# Reading a nanobody's interface with a bacterial methyltransferase

The target is a bacterial methyltransferase: MIELDSAALAVVARLAAFGQENDARMDDRSRKMLNLEPPTAELLYLLVTGARRRRVLEIGTSNGYSAVWLAHALRETDGQPLVTVEYSPDKAGQARANLRAASLQDWAQVIEGDATQVCAAVTGPFDCVFFDADRVSAPQQLAHLLPKLTADALLVADNALSHPDEIAGYLAAVDATRQFDTTIVPVGKGLHIARRRRVA

The starting nanobody, numbered sequentially along its chain: QWQLVESGGGLVQAGGSLRLSCTASGFIFSIYIMGWYRQTAGNEREWVAFIKPNGNTFYADSVKGRFTISRDNAKNTVYLQMNSLKPEDTAVYYCAAFRLSSGELYSYWGQGTPVTVSS

Predicted structure:
Amino acid sequence: MIELDSAALAVVARLAAFGQENDARMDDRSRKMLNLEPPTAELLYLLVTGARRRRVLEIGTSNGYSAVWLAHALRETDGQPLVTVEYSPDKAGQARANLRAASLQDWAQVIEGDATQVCAAVTGPFDCVFFDADRVSAPQQLAHLLPKLTADALLVADNALSHPDEIAGYLAAVDATRQFDTTIVPVGKGLHIARRRRVA
Amino acid sequence: QWQLVESGGGLVQAGGSLRLSCTASGFIFSIYIMGWYRQTAGNEREWVAFIKPNGNTFYADSVKGRFTISRDNAKNTVYLQMNSLKPEDTAVYYCAAFRLSSGELYSYWGQGTPVTVSS
């Protein structure tokens, strides 16, 4: 069992329940929150803390569910605040409010805007990137981010089993670098994990 | 007040060429990343190309080798040379300017210039 702070625990519990209720009601995909399954969020937290990640970029904030998990993990590693990108002003506003309610506002920076623009403009390095948005754009985002990754970077992408056609370009782009050991963990919607091999 | 004005769109036959221009005002052009996106009806905008202040260029795979982005800082203008055009390139093309500073993305969009490639 992962012991989150009580404020953070209350927020992630509320957001998990809201996400399920909201997405069951909405027909429009753009209005769905599409949050991680709780077991996937727990695995993501343990990957960040266990591999002692300190400089994380998240692509796809939504209402902040995974951002609360990641910000909490970064506080545990004594890292830098999470950088997380959300296109929707409404979702970005919700994410900022939820991070404040979790007392994690100082551990996350929500950038509102186009994720490919952010990937081109950010300065690195990042030791962990979580891809959780438009999977078709992810290969282009990876191309911008590659020179900004640490020698031991961890790349994580959700929906590896539930959306195989959408993620195929990203998986191929990671493999084409010939720099990463990869696996797909069958948790939730499938979590693709890529760890950069250190060059001797 | 900032402004981005695209020009150079139109109708062209498959295999043909077009050159798009986008002239900027109201911000310091030379420190912004400039780019082009395109959009077809009912779809999200698709990234096409970026050019950084230092001149480094980046292209979507679908246009690599056919399109060339360039910039002229003296004229506050970014260009997209589109060669070997295909019907799939039919879209409204948007100029974009963006810069990330202090955790804020400053991002500006033009009004778009339509391009039609006939088969």

All structures and binding outcomes here are computational predictions, and none has been measured.

## Step 1: Phe58Arg/Phe98Trp/Ser102Met/Ser107Phe

The binder's Phe58 rests on target His144, and its Phe98 covers target Gln117, Ala120 and Ala121. Ser102 grazes target Gln109, while Ser107 hydrogen-bonds to target Gln117. What happens when all four change?

Result: Predicted affinity decreases sharply, and no reliable pose emerges. Phe107 cannot make serine's side-chain hydrogen bond, and Trp98 may crowd the target helix. The starting design remains the reference, the best so far.

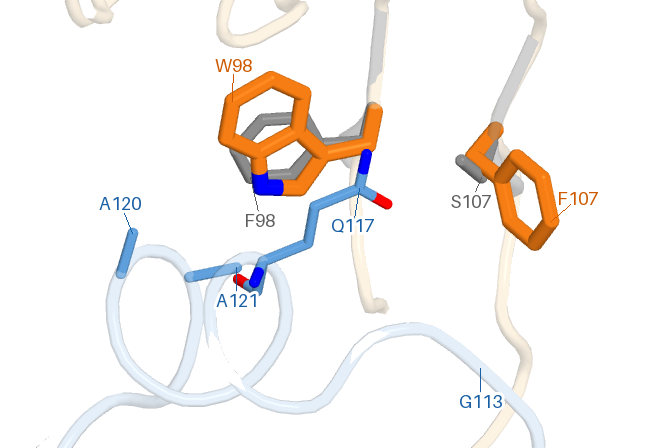
Phe98Trp/Ser107Phe overlaid on the reference pose near target Gly113, Gln117, Ala120 and Ala121, with old side chains gray, new ones orange and target residues blue. These views use one predicted model apiece and draw its polar contacts as dashes; the text follows the consensus of the predictions, so the two can differ.

## Step 2: Phe50Thr/Phe98Ser

Phe50 in CDR2 lies against target Thr116, Gln117, Ala120 and His144, and Phe98 in CDR3 reaches the same helical surface. Can small polar residues replace these rings?

Result: The variant is far less likely to bind, by the model, which cannot place it confidently. Removing both rings probably leaves the helix poorly covered.

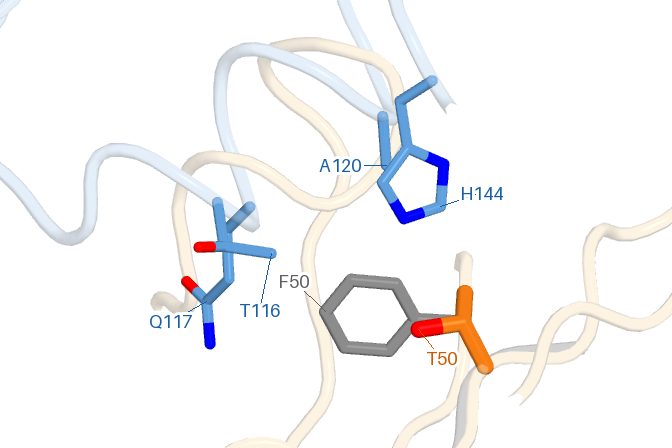
Phe50Thr overlaid on the reference pose near target Thr116, Gln117, Ala120 and His144.

## Step 3: Phe50Asp/Ala96Asp/Phe98Met/Leu100Tyr

The same rings change, along with Ala96, which skims target Gln117, and Leu100, which nestles against target Ile111, Ala121 and Val122. How does this more acidic surface fare?

Result: It is expected to be a much weaker binder, with no dependable pose. Burying aspartates without a countercharge may be costly, although the mutations cannot be judged separately.

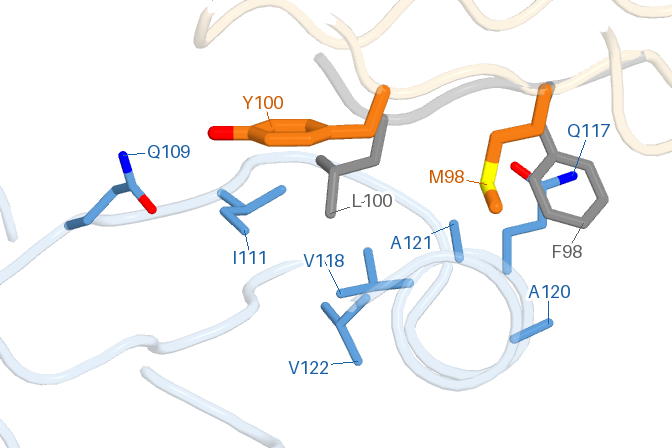
Leu100Tyr/Phe98Met overlaid on the reference pose near target Ile111, Gln117, Ala121 and Val122.

## Step 4: Phe58Glu/Phe98Arg/Gly103Phe/Leu105Thr

Gly103 brushes target Gln109 and Ile111, and Leu105 presses on target Gly113, Gln117 and Val118. What if they change while charges replace Phe58 and Phe98?

Result: The mutations are predicted to weaken binding greatly. The geometry is uncertain, but lost nonpolar packing is a plausible cause.

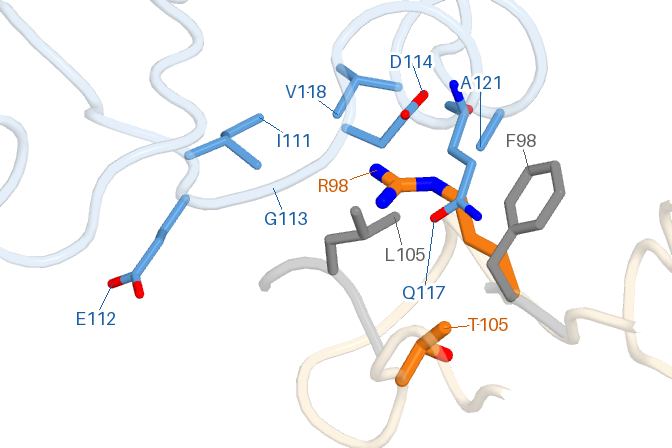
Leu105Thr/Phe98Arg overlaid on the reference pose near target Gly113, Gln117, Val118 and Ala121.

## Step 5: Tyr32Leu/Asn56Asp/Arg99Glu/Gly103Ser

The binder's Tyr32, Asn56 and Arg99 make no lasting contact with the target, and Gly103 only just reaches it. Do such positions matter?

Result: Predicted affinity decreases steeply, leaving no convincing pose. The contacts do not explain this; altered loop shape or added negative charge might.

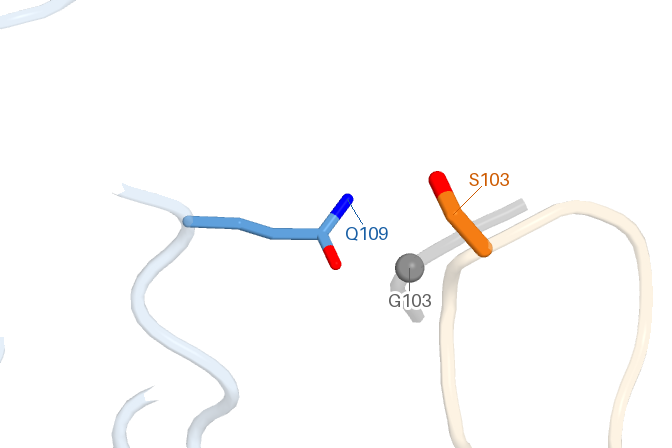
Gly103Ser overlaid on the reference pose near target Gln109.

## Step 6: Ile33Tyr/Phe50His

Ile33 in CDR1 touches target Ala121, while Phe50 spans target Thr116, Gln117, Ala120 and His144. What do polar aromatic residues do here?

Result: The pair is expected to enhance affinity, and this variant becomes the reference. Tyr33 lies against target Ala120 and Ala121 and hydrogen-bonds to the Ala120 backbone. His50 contacts target Thr116 and His144, hydrogen-bonding to the latter.

Elsewhere, binder Tyr37 loses its hydrogen bond to target Asp114. Binder Lys52 loses its own to the Ala120 backbone, but also escapes the like charge of target Lys148. The new bonds and reduced repulsion may outweigh the losses, though neither mutation can take sole credit.

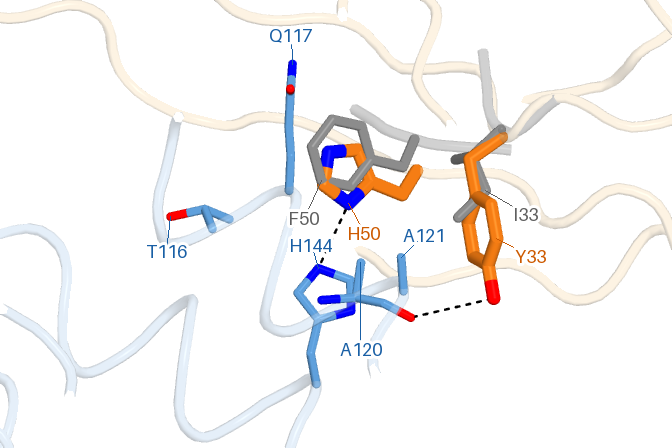
Phe50His/Ile33Tyr with target Thr116, Gln117, Ala120, Ala121 and His144.

## Step 7: Phe29Pro/Tyr33Val/His50Phe/Gly103Ser

Tyr33 and His50 hydrogen-bond to target Ala120 and His144, respectively. Gly103 skims the target strand from Gln109 to Ile111, and Phe29 has no stable contact. What follows from replacing them?

Result: By the model, this variant is far less likely to bind, and its placement is unsure. Valine cannot supply tyrosine's hydrogen bond, and proline may distort CDR1.

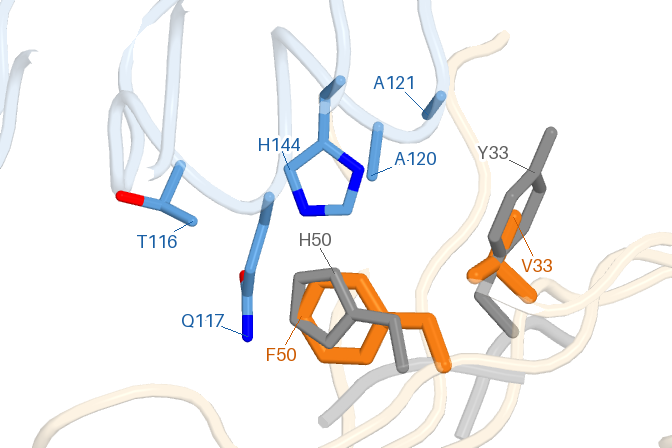
His50Phe/Tyr33Val with target Thr116, Gln117, Ala120, Ala121 and His144.

## Step 8: Phe98His/Leu100Asp/Ser102Asn/Leu105Phe

Phe98, Leu100 and Leu105 together cover a patch including target Ile111, Val118 and Ala121, with Ser102 near target Gln109. How does this CDR3 revision compare?

Result: It is expected to reduce affinity greatly, and no firm pose is found. Asp100 would put a charge against hydrophobic side chains, a likely penalty.

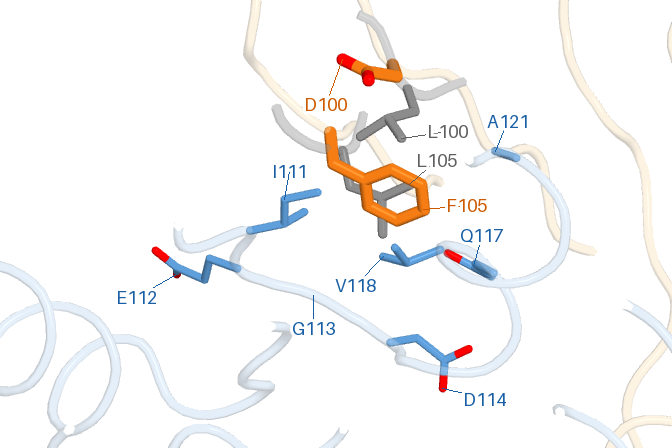
Leu105Phe/Leu100Asp overlaid on the reference pose near target Ile111, Gln117, Val118 and Ala121.

## Step 9: Tyr33Ile/Tyr106Asp

Tyr33 bonds to the backbone of target Ala120, whereas Tyr106 has no persistent target contact. What if isoleucine returns, accompanied by an aspartate?

Result: A much weaker binder is expected. Ile33 still touches target Ala120 and Ala121, but without the hydrogen bond. Binder Lys52 again approaches target Lys148, and Leu105 loses contact with target Gln117. The missing bond probably matters, though Asp106 may also disturb CDR3.

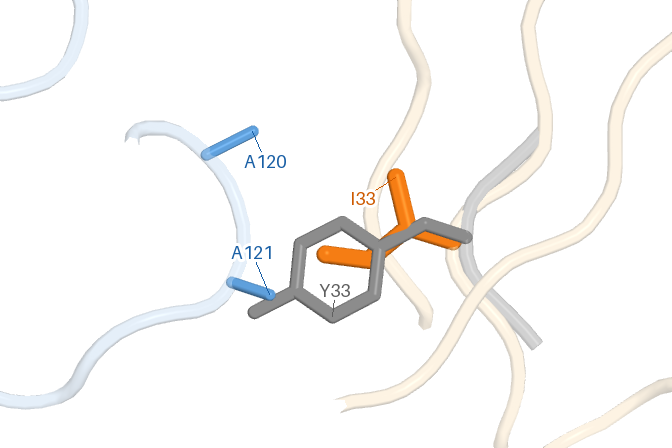
Tyr33Ile with target Ala120 and Ala121.

## Step 10: Ala96Ile/Phe98Ser/Leu105Phe/Ser107Asn

All four original residues meet target Gln117: Ala96 lightly, Phe98 and Leu105 through packing, and Ser107 through a hydrogen bond. Can their bulk be redistributed?

Result: The change is predicted to weaken binding severely, with no trustworthy pose. The fit around Gln117 may depend on where each side chain places its volume.

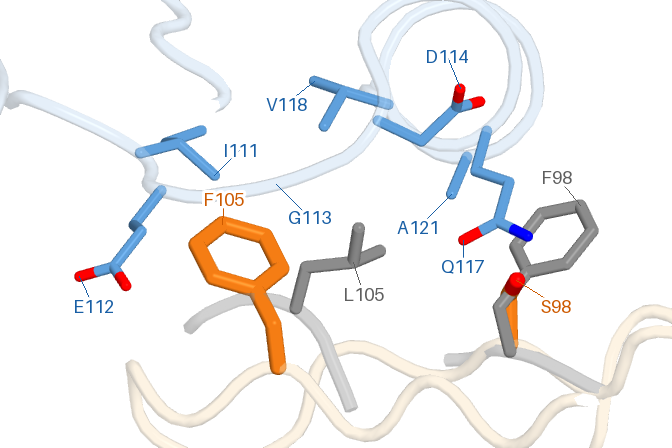
Leu105Phe/Phe98Ser overlaid on the reference pose near target Gly113, Gln117, Val118 and Ala121.

## Step 11: His50Glu/Gly103Ile

His50 contacts target Thr116 and His144, while Gly103 hardly meets the target strand. What do an acid and a branched side chain bring?

Result: Predicted affinity decreases greatly. Glu50 retains a hydrogen bond to target His144 but leaves Thr116, and Ile103 settles against target Gln109 and Ile111. Meanwhile, Tyr33 loses its bond to target Ala120, and Phe58 leaves target His144. The added strand packing apparently cannot repay the losses on the helices.

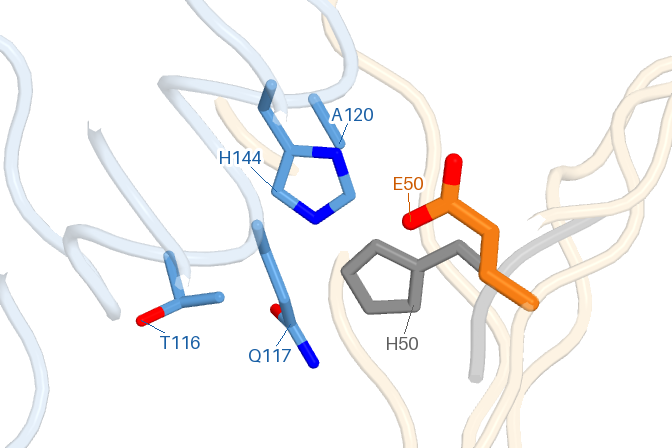
His50Glu with target Thr116, Gln117, Ala120 and His144.

## Step 12: Phe98Arg/Ser102Ala/Gly103Ser/Leu105Val

Phe98 and Leu105 both lean on target Gln117, while Ser102 and Gly103 graze target Gln109. How does an arginine fare alongside subtler mutations?

Result: The model rates the variant far less likely to bind and finds no clear pose. Arginine may suit the alanine-rich surface poorly, and valine may lack leucine's reach.

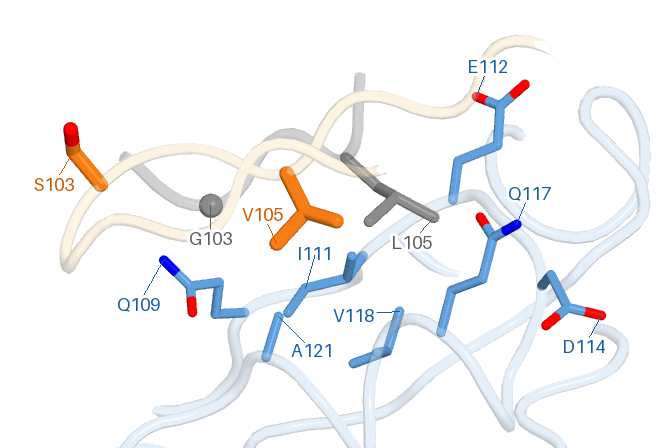
Leu105Val/Gly103Ser overlaid on the reference pose near target Gln109, Ile111, Gln117 and Val118.

## Step 13: Phe58Glu/Leu100Phe/Leu105Ile/Ser107Asp

Phe58 meets target His144, Ser107 bonds to target Gln117, and the leucines cover the hydrophobic patch. What if that cover stays nonpolar while acids flank it?

Result: These mutations are expected to reduce affinity sharply, and the pose is unresolved. Changed shapes may spoil the packing, or Asp107 may be repelled by target Asp114.

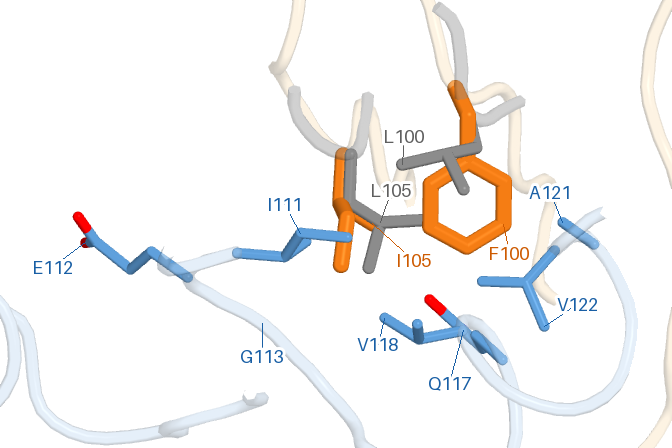
Leu100Phe/Leu105Ile overlaid on the reference pose near target Ile111, Val118, Ala121 and Val122.

## Step 14: Tyr33Arg/Gly103Tyr

Tyr33 sits on target Ala120 and Ala121, and Gly103 borders the target strand. Can arginine take over while a ring replaces the glycine?

Result: This is expected to be a far weaker binder, lacking a credible pose. Arg33 might be repelled by target Lys148, and Tyr103 might strain its loop.

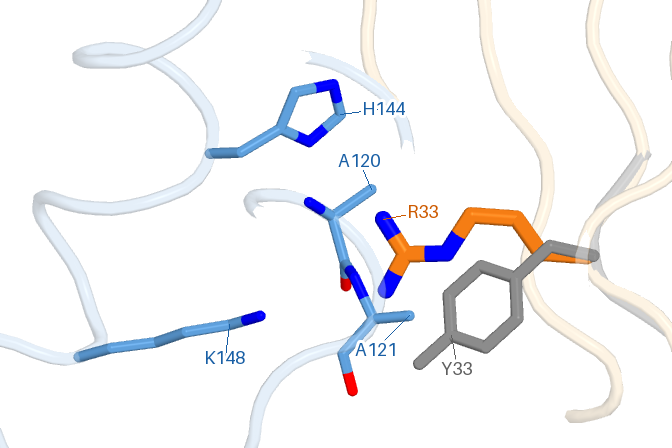
Tyr33Arg overlaid on the reference pose near target Ala120, Ala121, His144 and Lys148.

## Step 15: Phe58Ile/Ser102Ile/Gly103Glu/Leu105Met

Phe58 touches target His144, Ser102 and Gly103 skirt the target strand, and Leu105 meets target Gly113, Gln117 and Val118. How do mostly nonpolar replacements compare?

Result: Predicted affinity decreases markedly. Without a reliable pose the cause is unclear, though Glu103 removes glycine's flexibility and adds charge near an acidic stretch of the target.

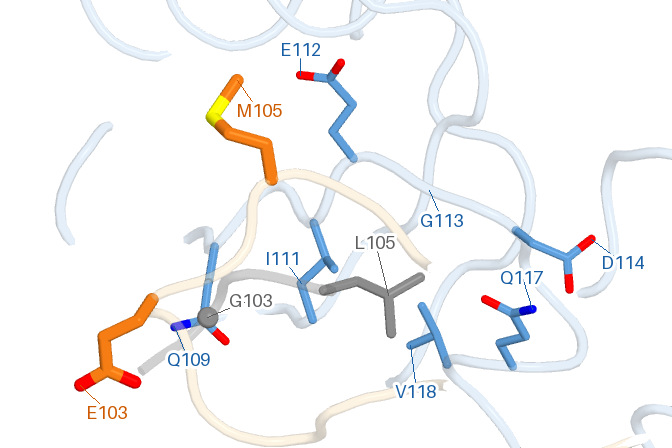
Leu105Met/Gly103Glu overlaid on the reference pose near target Gln109, Glu112, Asp114 and Val118.

## Step 16: Ile28Thr/His50Phe/Phe58Leu/Tyr106Thr

His50 hydrogen-bonds to target His144, which Phe58 also touches. Neither Ile28 nor Tyr106 contacts the target consistently. What happens when phenylalanine returns in this company?

Result: The combination is predicted to strengthen binding and becomes the reference. Phe50 gives up the hydrogen bond but covers target Gln117 and Ala120 as well as Thr116 and His144. Leu58 maintains contact with His144, and binder Tyr37 regains its bond to target Asp114. Broader packing and the restored bond may explain the gain, although the threonines could contribute indirectly.

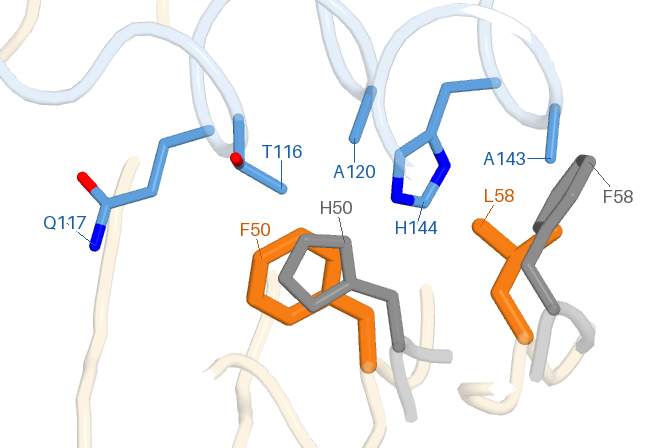
His50Phe/Phe58Leu with target Thr116, Gln117, Ala120, Ala143 and His144.

## What does this target want from a binder?

The best design overall comes from step 16 and is expected to be a much stronger binder than the start, from which it differs by Ile28Thr/Ile33Tyr/Phe58Leu/Tyr106Thr.

Its sequence: QWQLVESGGGLVQAGGSLRLSCTASGFTFSIYYMGWYRQTAGNEREWVAFIKPNGNTLYADSVKGRFTISRDNAKNTVYLQMNSLKPEDTAVYYCAAFRLSSGELTSYWGQGTPVTVSS

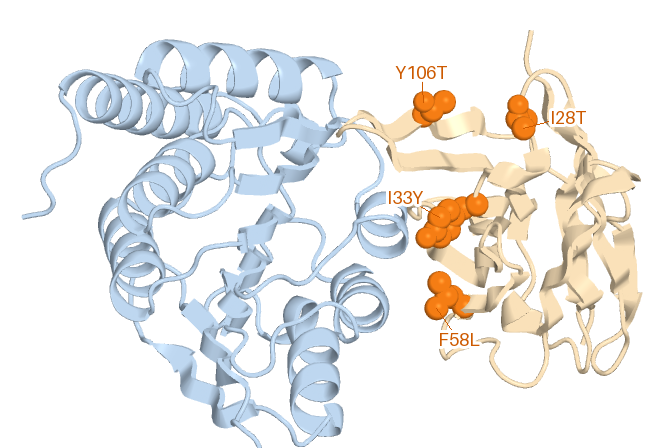
The final complex, with the target pale blue, the binder pale orange and side chains that differ from the start as orange spheres.

The predictions favor aromatic and aliphatic cover over the target surface from Thr116 to Val122, supplied by the binder's Phe50, Phe98, Leu100 and Leu105. Binder Trp47 and Leu58 extend that cover to target His144. Histidine at binder position 50 and phenylalanine at 58 also appear in a favored design.

They also favor well-placed hydroxyl groups: Tyr33 bonding to the target's Ala120 backbone, Tyr37 to target Asp114, and Ser107 to target Gln117.

They disfavor charged residues at the packing positions, small polar replacements for the central rings, and changes to Tyr33, Gly103 or the CDR3 leucines. Because every step combines mutations, these preferences describe the interface as a whole more securely than any single position.